Reading the interface of a minibinder designed against MobA

The target was molybdopterin-guanine dinucleotide biosynthesis protein A (MobA), a bacterial enzyme of molybdenum cofactor biosynthesis. Its site consisted largely of loops and short stretches of helix, with several arginines, a nonpolar patch and a run of polar side chains. The binder was a helical protein of 76 residues.

Target sequence: MILGAVLAGGRSTRFGSDKALAELGGRTLLARAVDALAAQCDAVVVVGREEAPAPTLPDWPRADMGPLGGIAAALHHARDAGYDEVLTCSVDSLGLGDDLVAQLQPAPAYCESQPVIGLWPASVSAKLDALLTSDARHSMRAFAELVGARAVRLSENPANINTPADLMAAEEQSHGL

Starting binder: QSVYDLMTKEEKEIYDKFLSDIEEAVIKYKNGEISKKELFDLANKHYQYFIFEGMYLVSEEFSKVKNELYEEIMNQ

This is the structural model for those sequences.
């Protein structure tokens, strides 16, 4: 069983508004991410927000831990609810395929071009918790190395939306969506 | 106090190198040696490097570089 987790924590002052609620083709980025994971996971959660079109979790151990805080919260939920693996993405990710799980098997694995996109065994939860409570840098690299995750080159690279310019570029290419 | 001044020495060195890479790529783009897509793909690759390394302060500052680049190239 696979839990999908959309990492939606943090804020973006460069965006001038809440990025998760920014729209592309009449749907919010958050709704798009939730739908993409729902298509290939047994359930979906959103991490780092109190309101979402799916059940929500806070970051662990607190907000502002970077993407690993969201992954940790999702792994806790997967362990407690009996999911074997967690598929992660961020609200920033656009153009996720419906075969992301298939491309990332066997876990642990992550997308080389956007490392927050990954498939993680629920069993790595304790290792991530230890990293997040240590003095080490809380980076995706450190986590990937700790759990022996493979970097995977996806067949199509998802877009990454971080600035108004990124959204404008995606809109110019979105008429084929 | 600029975000650049808050970076560590290591972060500044990588940030400055990535800016130089972008400046060189802009010249190649204007010379017709690379496409707009290749130029923006380089900028996005640099951004994702900072995310992967956990250099979140640097990634926020580099997003300004990406936005300025897009505006410069798309408004030619």
């Amino acid at each position: 069983m696979i839990l999908g987790a959309v990492l939606a924590g943090g804020r973006s002052t460069r965006f001038g508004s809440d990025k998760a609620l920014a729209e592309l083709g009449g749907r919010t980025l958050l709704a798009r991410a939730v739908d993409a994971l729902a298509a290939q996971c047994d359930a979906v959660v959103v991490v780092g927000r109190e309101e979402a079109p799916a059940p929500t979790l806070p970051d662990w151990p607190r907000a502002d831990m970077g993407p690993l805080g969201g992954i940790a919260a999702a792994l806790h939920h997967a362990r407690d609810a009996g999911y074997d693996e967690v598929l992660t993405c961020s609200v920033d990710s656009l153009g996720l395929g419906d075969d992301l799980v298939a491309q990332l098997q066997p876990a642990p694995a992550y997308c080389e071009s956007q490392p927050v996109i990954g498939l993680w065994p629920a069993s790595v939860s304790a290792k991530l918790d230890a990293l997040l409570t240590s003095d080490a840098r809380h980076s995706m690299r450190a986590f990937a190395e700790l759990v022996g995750a493979r970097a995977v080159r996806l067949s199509e690279n998802p877009a990454n939306i971080n600035t108004p310019a990124d959204l404008m570029a995606a809109e110019e290419q979105s008429h084929g969506l | 106090q600029s975000v650049y001044d808050l970076m560590t020495k290591e972060e500044k060195e990588i940030y400055d190198k990535f800016l130089s890479d972008i400046e060189e790529a802009v010249i190649k783009y204007k010379n017709g040696e690379i496409s707009k897509k290749e130029l923006f793909d380089l900028a996005n690759k640099h951004y994702q490097y900072f995310i992967f390394e956990g250099m979140y302060l640097v990634s926020e500052e580099f997003s300004k570089v990406k936005n300025e680049l897009y505006e410069e190239i798309m408004n030619q």

All structures and effects on binding described here came from computation rather than measurement. Each trial altered the parent sequence, meaning the best design up to that point, and was judged against it. At the outset, the binder met the target mainly through helices 3 and 4, with one further contact from helix 2.

The first trial, Glu53Asp, was expected to hurt binding. In binder helix 3, Glu53 had packed against target Arg141 and formed a salt bridge with it. Aspartate kept the negative charge but was one methylene shorter, and the variant could not be placed reliably on the target. The position probably needed glutamate's reach as well as its charge.

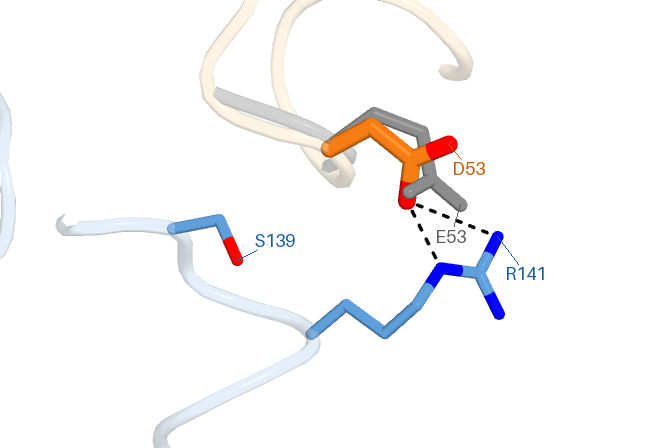
Glu53Asp beside target Ser139 and Arg141, with the old side chain in gray, the new one in orange and target residues in blue, as in every close-up. In every panel, a dashed line is a polar contact in that particular model; only those that persist from model to model count as bonds in the text.

Asn44Arg, in trial 2, was also expected to hurt. Asn44 of binder helix 3 had only grazed target Asp166. An arginine might have paired with that acid, but it made no lasting contact with the target, so a nearby opposite charge did not guarantee a salt bridge. The contacts offered little explanation for the decline.

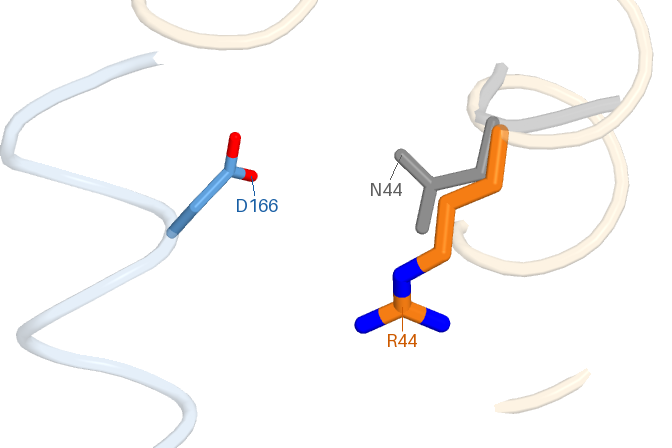
Asn44Arg near target Asp166.

In trial 3, Tyr70Ala left predicted binding about the same. Tyr70, in binder helix 4, had lain against target Ala165, Met168 and Ala169 and hydrogen-bonded to Glu172. Alanine merely brushed Ala165, and binder Asn67 lost its own contacts with that residue. Since so much could go at no evident cost, this end of the interface apparently contributed little in the starting design.

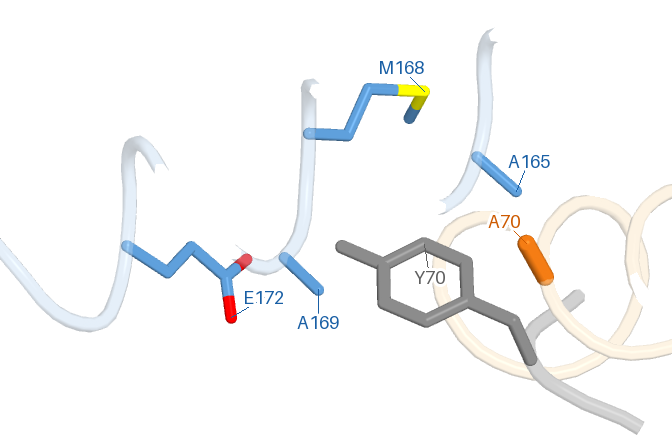
Tyr70Ala with target Ala165, Met168, Ala169 and Glu172.

Trial 4 combined Glu11Trp + Tyr56Asn, and was expected to hurt badly. Glu11 in binder helix 2 had formed a salt bridge with target Arg137. Tyr56 in binder helix 4 had rested on target Gly66 and Pro67 while hydrogen-bonding to the backbone of His138. Aromatic rings suit such flat glycine and proline surfaces, which a short asparagine would struggle to cover. No dependable complex emerged, and the trial could not apportion the damage between the substitutions.

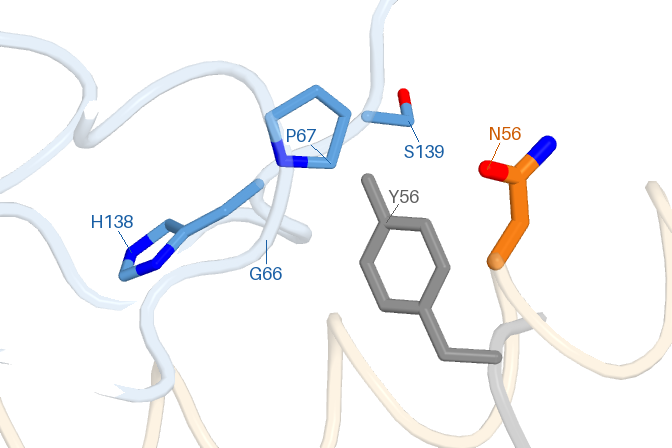
Tyr56Asn, overlaid on the parent's pose, with target Gly66, Pro67, His138 and Ser139.

Gly54Tyr + Glu60Ala, the fifth trial, was expected to hurt severely too. Gly54, in the binder loop between helices 3 and 4, had lightly touched target Arg137 and Ser139, while Glu60 of helix 4 had packed against target Arg14. The variant had no convincing placement. Tyrosine may have crowded a turn suited to glycine, or alanine may have removed a useful acid beside an arginine, but neither was tested alone.

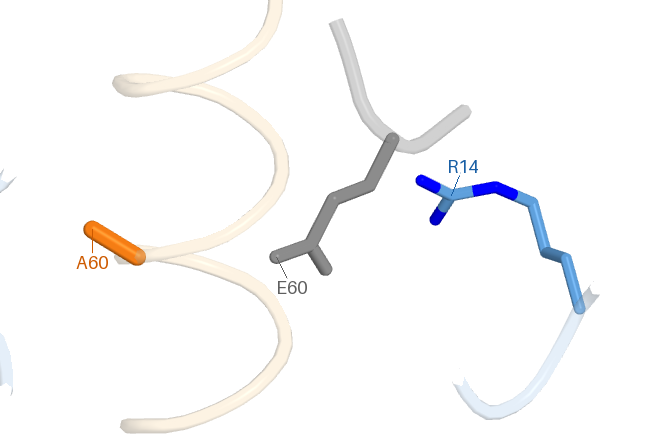
Glu60Ala, overlaid on the parent's pose, beside target Arg14.

Trial 6, Ser63Leu, made no appreciable difference to predicted binding. Ser63 in binder helix 4 had packed against target Arg14. The larger leucine kept that contact and also reached target Asn162, but binder Asn67 lost its hold on target Ala165. The gain and loss may have cancelled, and the parent sequence stayed as it was.

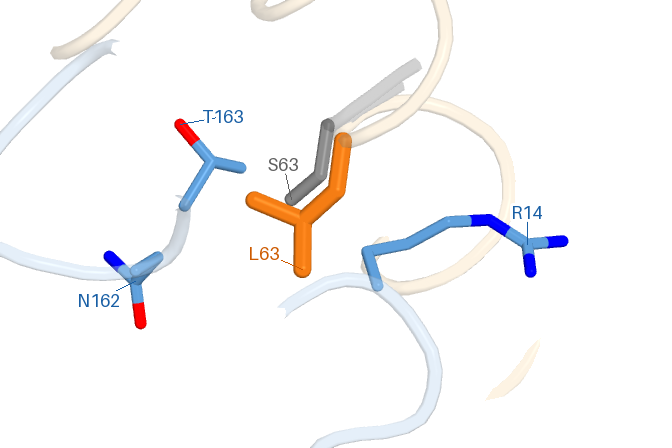
Ser63Leu among target Arg14, Asn162 and Thr163.

For trial 7, Phe52Lys + Asn67His, the expectation was that binding would be badly hurt. Phe52 of binder helix 3 had nestled among target Tyr110, Pro115, Met140 and Arg141, with its backbone hydrogen-bonded to the backbone of the latter two. Asn67 of helix 4 had packed on target Ala165 and bonded to its backbone. The variant's position was left uncertain. A positive lysine in a largely nonpolar pocket, next to an arginine, was the likelier cause, although the histidine could have contributed.

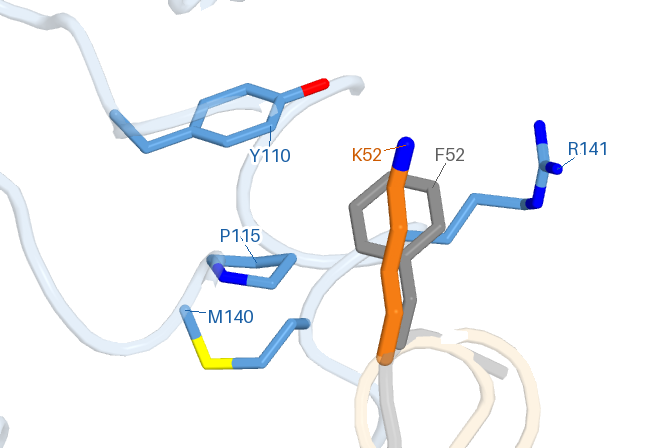
Phe52Lys, overlaid on the parent's pose, with target Tyr110, Pro115, Met140 and Arg141.

Trial 8 introduced Lys36Glu + Asn67Glu, which was expected to help. Position 36, in binder helix 3, made no persistent target contact with either side chain. Glu67 kept the packing and backbone hydrogen bond at target Ala165, and added packing and a hydrogen bond at Thr163. Meanwhile, binder Glu11 lost its salt bridge with target Arg137. The longer glutamate at 67 offered the visible explanation, but a more negative binder might also have suited this arginine-rich site. Both substitutions entered the parent sequence.

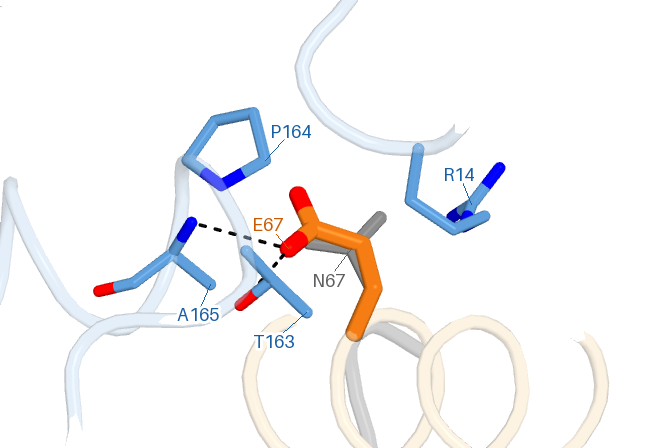
Asn67Glu with target Arg14, Thr163, Pro164 and Ala165.

Met55Ile, the ninth trial, was expected to hurt. Both residues, in the binder loop after helix 3, made only glancing contact with target Arg137, but with isoleucine, binder Glu67 no longer packed on target Ala165. The branched side chain may have reshaped the loop and shifted helix 4, though the local contacts did not show why.

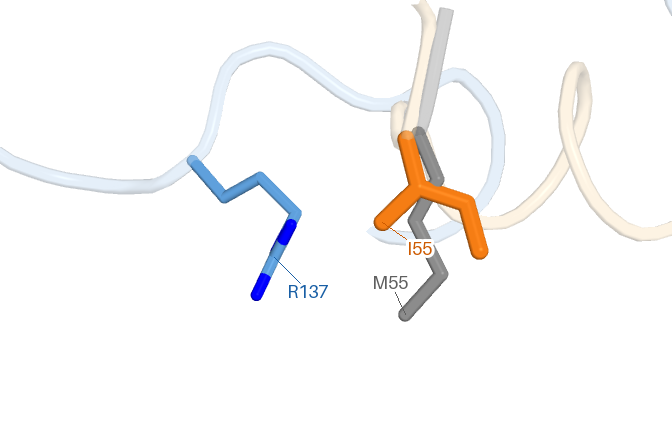
Met55Ile beside target Arg137.

In trial 10, Phe52Trp was expected to help. Tryptophan preserved the packing on target Tyr110, Pro115, Met140 and Arg141, along with the backbone hydrogen bonds, and extended to Ala144. Elsewhere, binder Lys66 gained packing on target Asn162 but lost its salt bridge with Asp166, while binder Tyr47 and Gln48 stopped packing on target Asn162 and Ser113, respectively. Filling the pocket with a larger ring seemingly outweighed those losses, and Trp52 was carried forward.

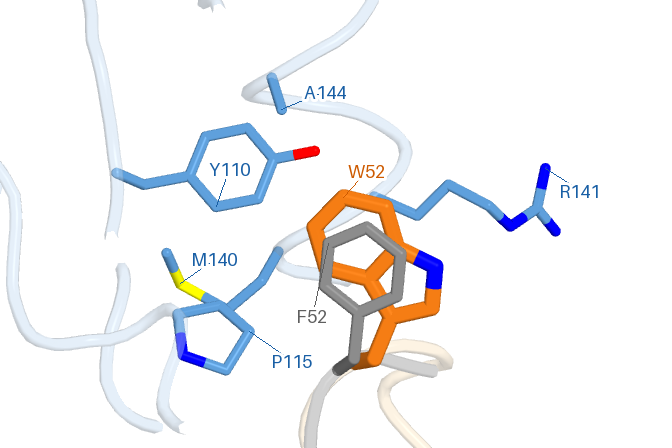
Phe52Trp among target Tyr110, Pro115, Met140, Arg141 and Ala144.

Glu11Asp + Ser63Pro followed in trial 11 and was expected to help. Glu11 had by then no stable target contact, whereas Asp11 restored the salt bridge with target Arg137. Ser63 had just skimmed target Arg14, whereas Pro63 packed on Asn162. Binder Tyr47 gained a hydrogen bond to target Asp92, and binder Gln48 gained packing on Ser113 and a hydrogen bond to Asn160, although binder Glu67 lost contact with Arg14.

Proline can bend a helix, which may have reseated the binder. Reaching Asn162 was probably not the whole story, since leucine at 63 had done so without benefit. Neither substitution could be credited separately, and both joined the parent sequence.

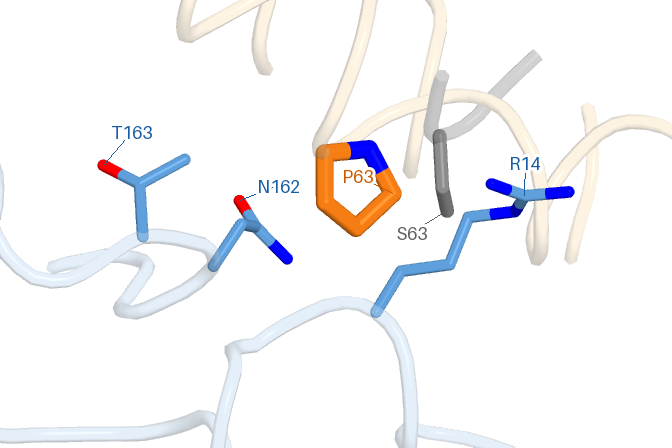
Ser63Pro with target Arg14, Asn162 and Thr163.

Trial 12 tested Asp11Trp, which was expected to hurt greatly. It replaced the acid paired with target Arg137 by a large neutral ring, and no reliable binding arrangement remained. Because trial 8 had tolerated losing that salt bridge, bulk or the missing negative charge probably mattered beyond the bridge itself. The result also suggested that tryptophan here could have accounted for trial 4, leaving the importance of binder Tyr56 unsettled.

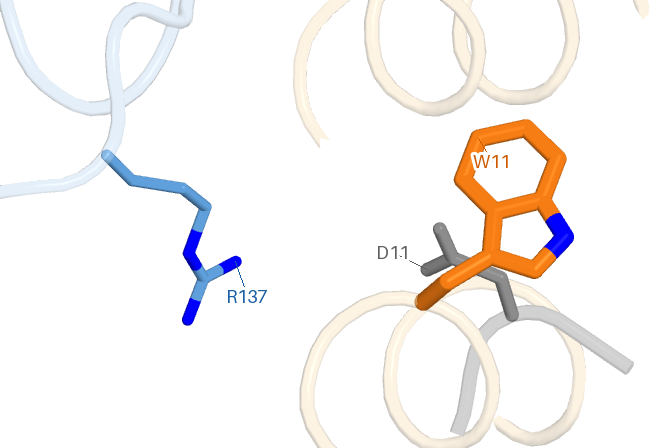
Asp11Trp next to target Arg137.

With Tyr47Trp + Lys66Arg, trial 13 was expected to hurt binding. Tyr47 in binder helix 3 had hydrogen-bonded to target Asp92, while tryptophan, lacking the hydroxyl, only brushed Asn162. Lys66 in helix 4 had packed on target Asn162, Thr163 and Asp166, with a hydrogen bond to Asn162 and a salt bridge to Asp166. Arginine kept just the salt bridge and the packing on Thr163. Binder Gln48, Pro63 and Glu67 lost contacts too, suggesting that one or both larger side chains disturbed a closely fitted polar network.

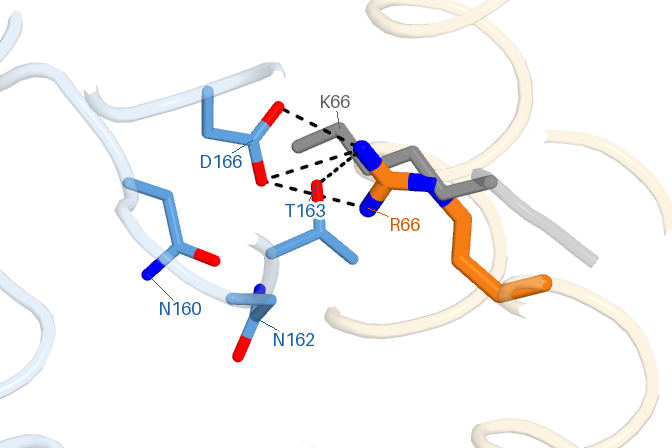
Lys66Arg with target Asn160, Asn162, Thr163 and Asp166.

The pair in trial 14, Asp11His + Tyr70Val, was expected to hurt considerably. Histidine removed the acid facing target Arg137, and valine removed a ring that now packed on target Ala165 and hydrogen-bonded to Asp166. The variant could not be positioned with confidence. The earlier trials pointed toward position 11, but Tyr70 had changed partners since alanine was tolerated there, so it could not be excluded.

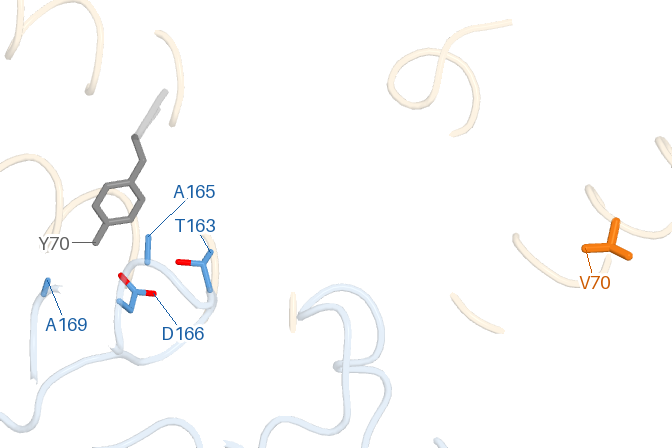
Tyr70Val, overlaid on the parent's pose, with target Thr163, Ala165, Asp166 and Ala169.

In trial 15, the single substitution Glu61Lys was expected to hurt a great deal. Glu61 of binder helix 4 had formed a salt bridge with target Arg14, and after the charge reversal no trustworthy complex was found. The simplest reading was that attraction had become repulsion.

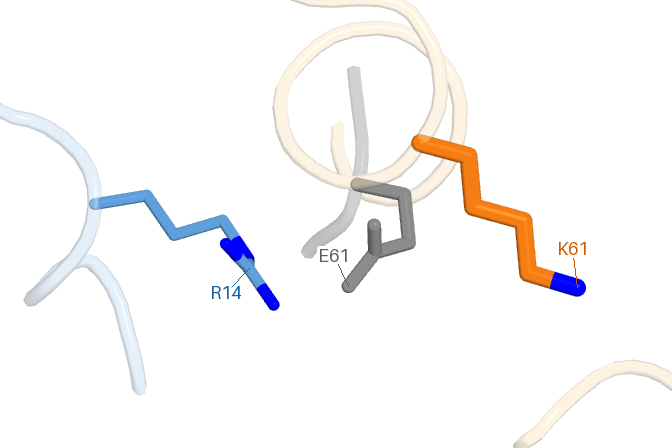
Glu61Lys, overlaid on the parent's pose, beside target Arg14.

Trial 16 paired Met55Glu + Lys66Ser and was expected to hurt sharply. Binder Met55 had scarcely met target Arg137, whereas binder Lys66 had engaged target Asn162, Thr163 and Asp166. The variant's placement was unresolved. Serine lacked the length and charge to do lysine's work, but the loop had already proved sensitive at 55, so either substitution could have been responsible.

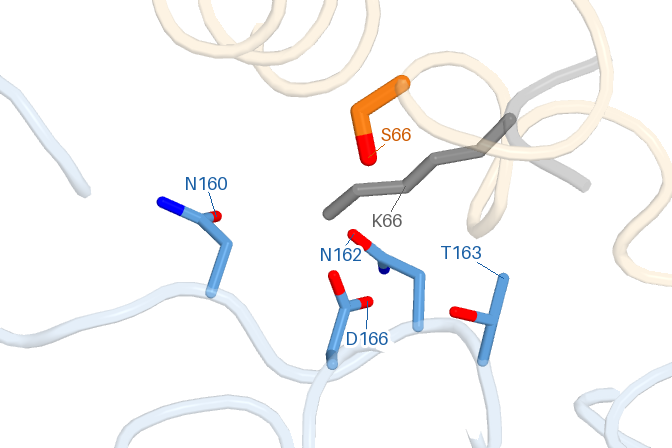
Lys66Ser, overlaid on the parent's pose, with target Asn160, Asn162, Thr163 and Asp166.

Glu67Tyr + Tyr70Trp, in trial 17, was expected to hurt. Binder Glu67 had packed on target Thr163, which tyrosine hardly reached. Trp70 still lay against target Ala165 but lacked the hydrogen bond Tyr70 had made to Asp166. The larger rings added no contacts, and the lost polar groups may have suited this edge better.

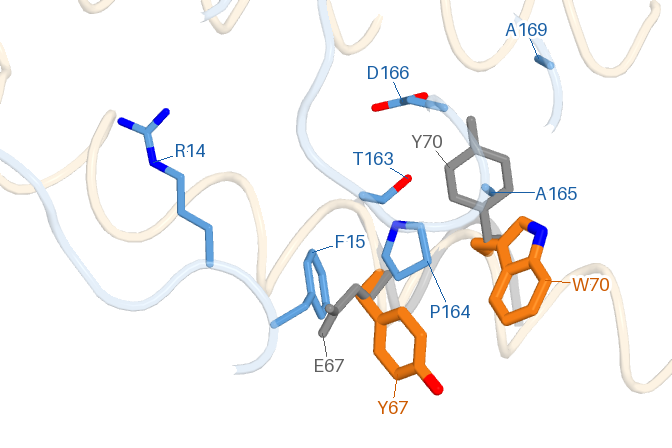
Glu67Tyr + Tyr70Trp with target Arg14, Phe15, Thr163, Pro164, Ala165, Asp166 and Ala169.

The best design overall was therefore the one from trial 11, carrying Glu11Asp + Lys36Glu + Phe52Trp + Ser63Pro + Asn67Glu. It was expected to bind far better than the starting design, and its interface was predicted with confidence.

Final binder: QSVYDLMTKEDKEIYDKFLSDIEEAVIKYKNGEISEKELFDLANKHYQYFIWEGMYLVSEEFPKVKEELYEEIMNQ

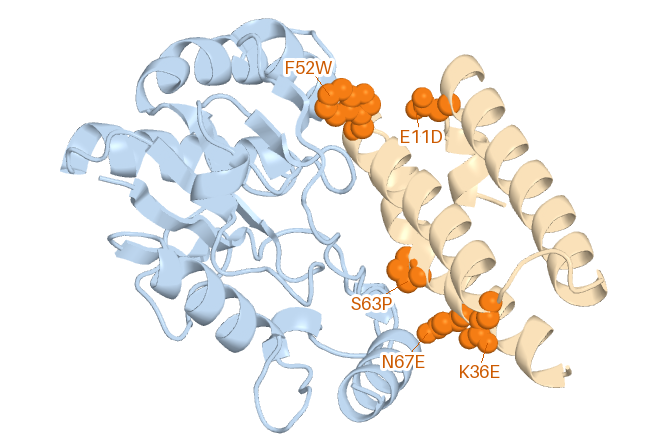
The final complex, with the target in pale blue, the binder in pale orange and side chains that differ from the start as orange spheres.

Against this target, the predictions favored a large aromatic at binder position 52, with tryptophan filling the pocket of target Tyr110, Pro115, Met140, Arg141 and Ala144. They also favored acids facing the target's arginines: binder Asp11 for Arg137, the full length of Glu53 for Arg141, and Glu61 for Arg14. Binder Glu60, paired with target Arg11, and binder Tyr56, on target Gly66 and Pro67, fitted the same picture of charge and ring packing, though neither was tested alone.

Along the target stretch from Asn160 to Asp166, the preferred design used binder Gln48, Pro63, Lys66 and Glu67, with Tyr47 bonded to target Asp92 nearby. Position 70 appeared less demanding, at least in the starting design. The predictions disfavored tryptophan at 11, arginine at 44, aspartate at 53, isoleucine at 55 and lysine at 61. Less certainly, because the evidence came from paired substitutions, they argued against a positive charge at 52, bulk at 54, replacing Lys66 and enlarging the rings at 47 and 70.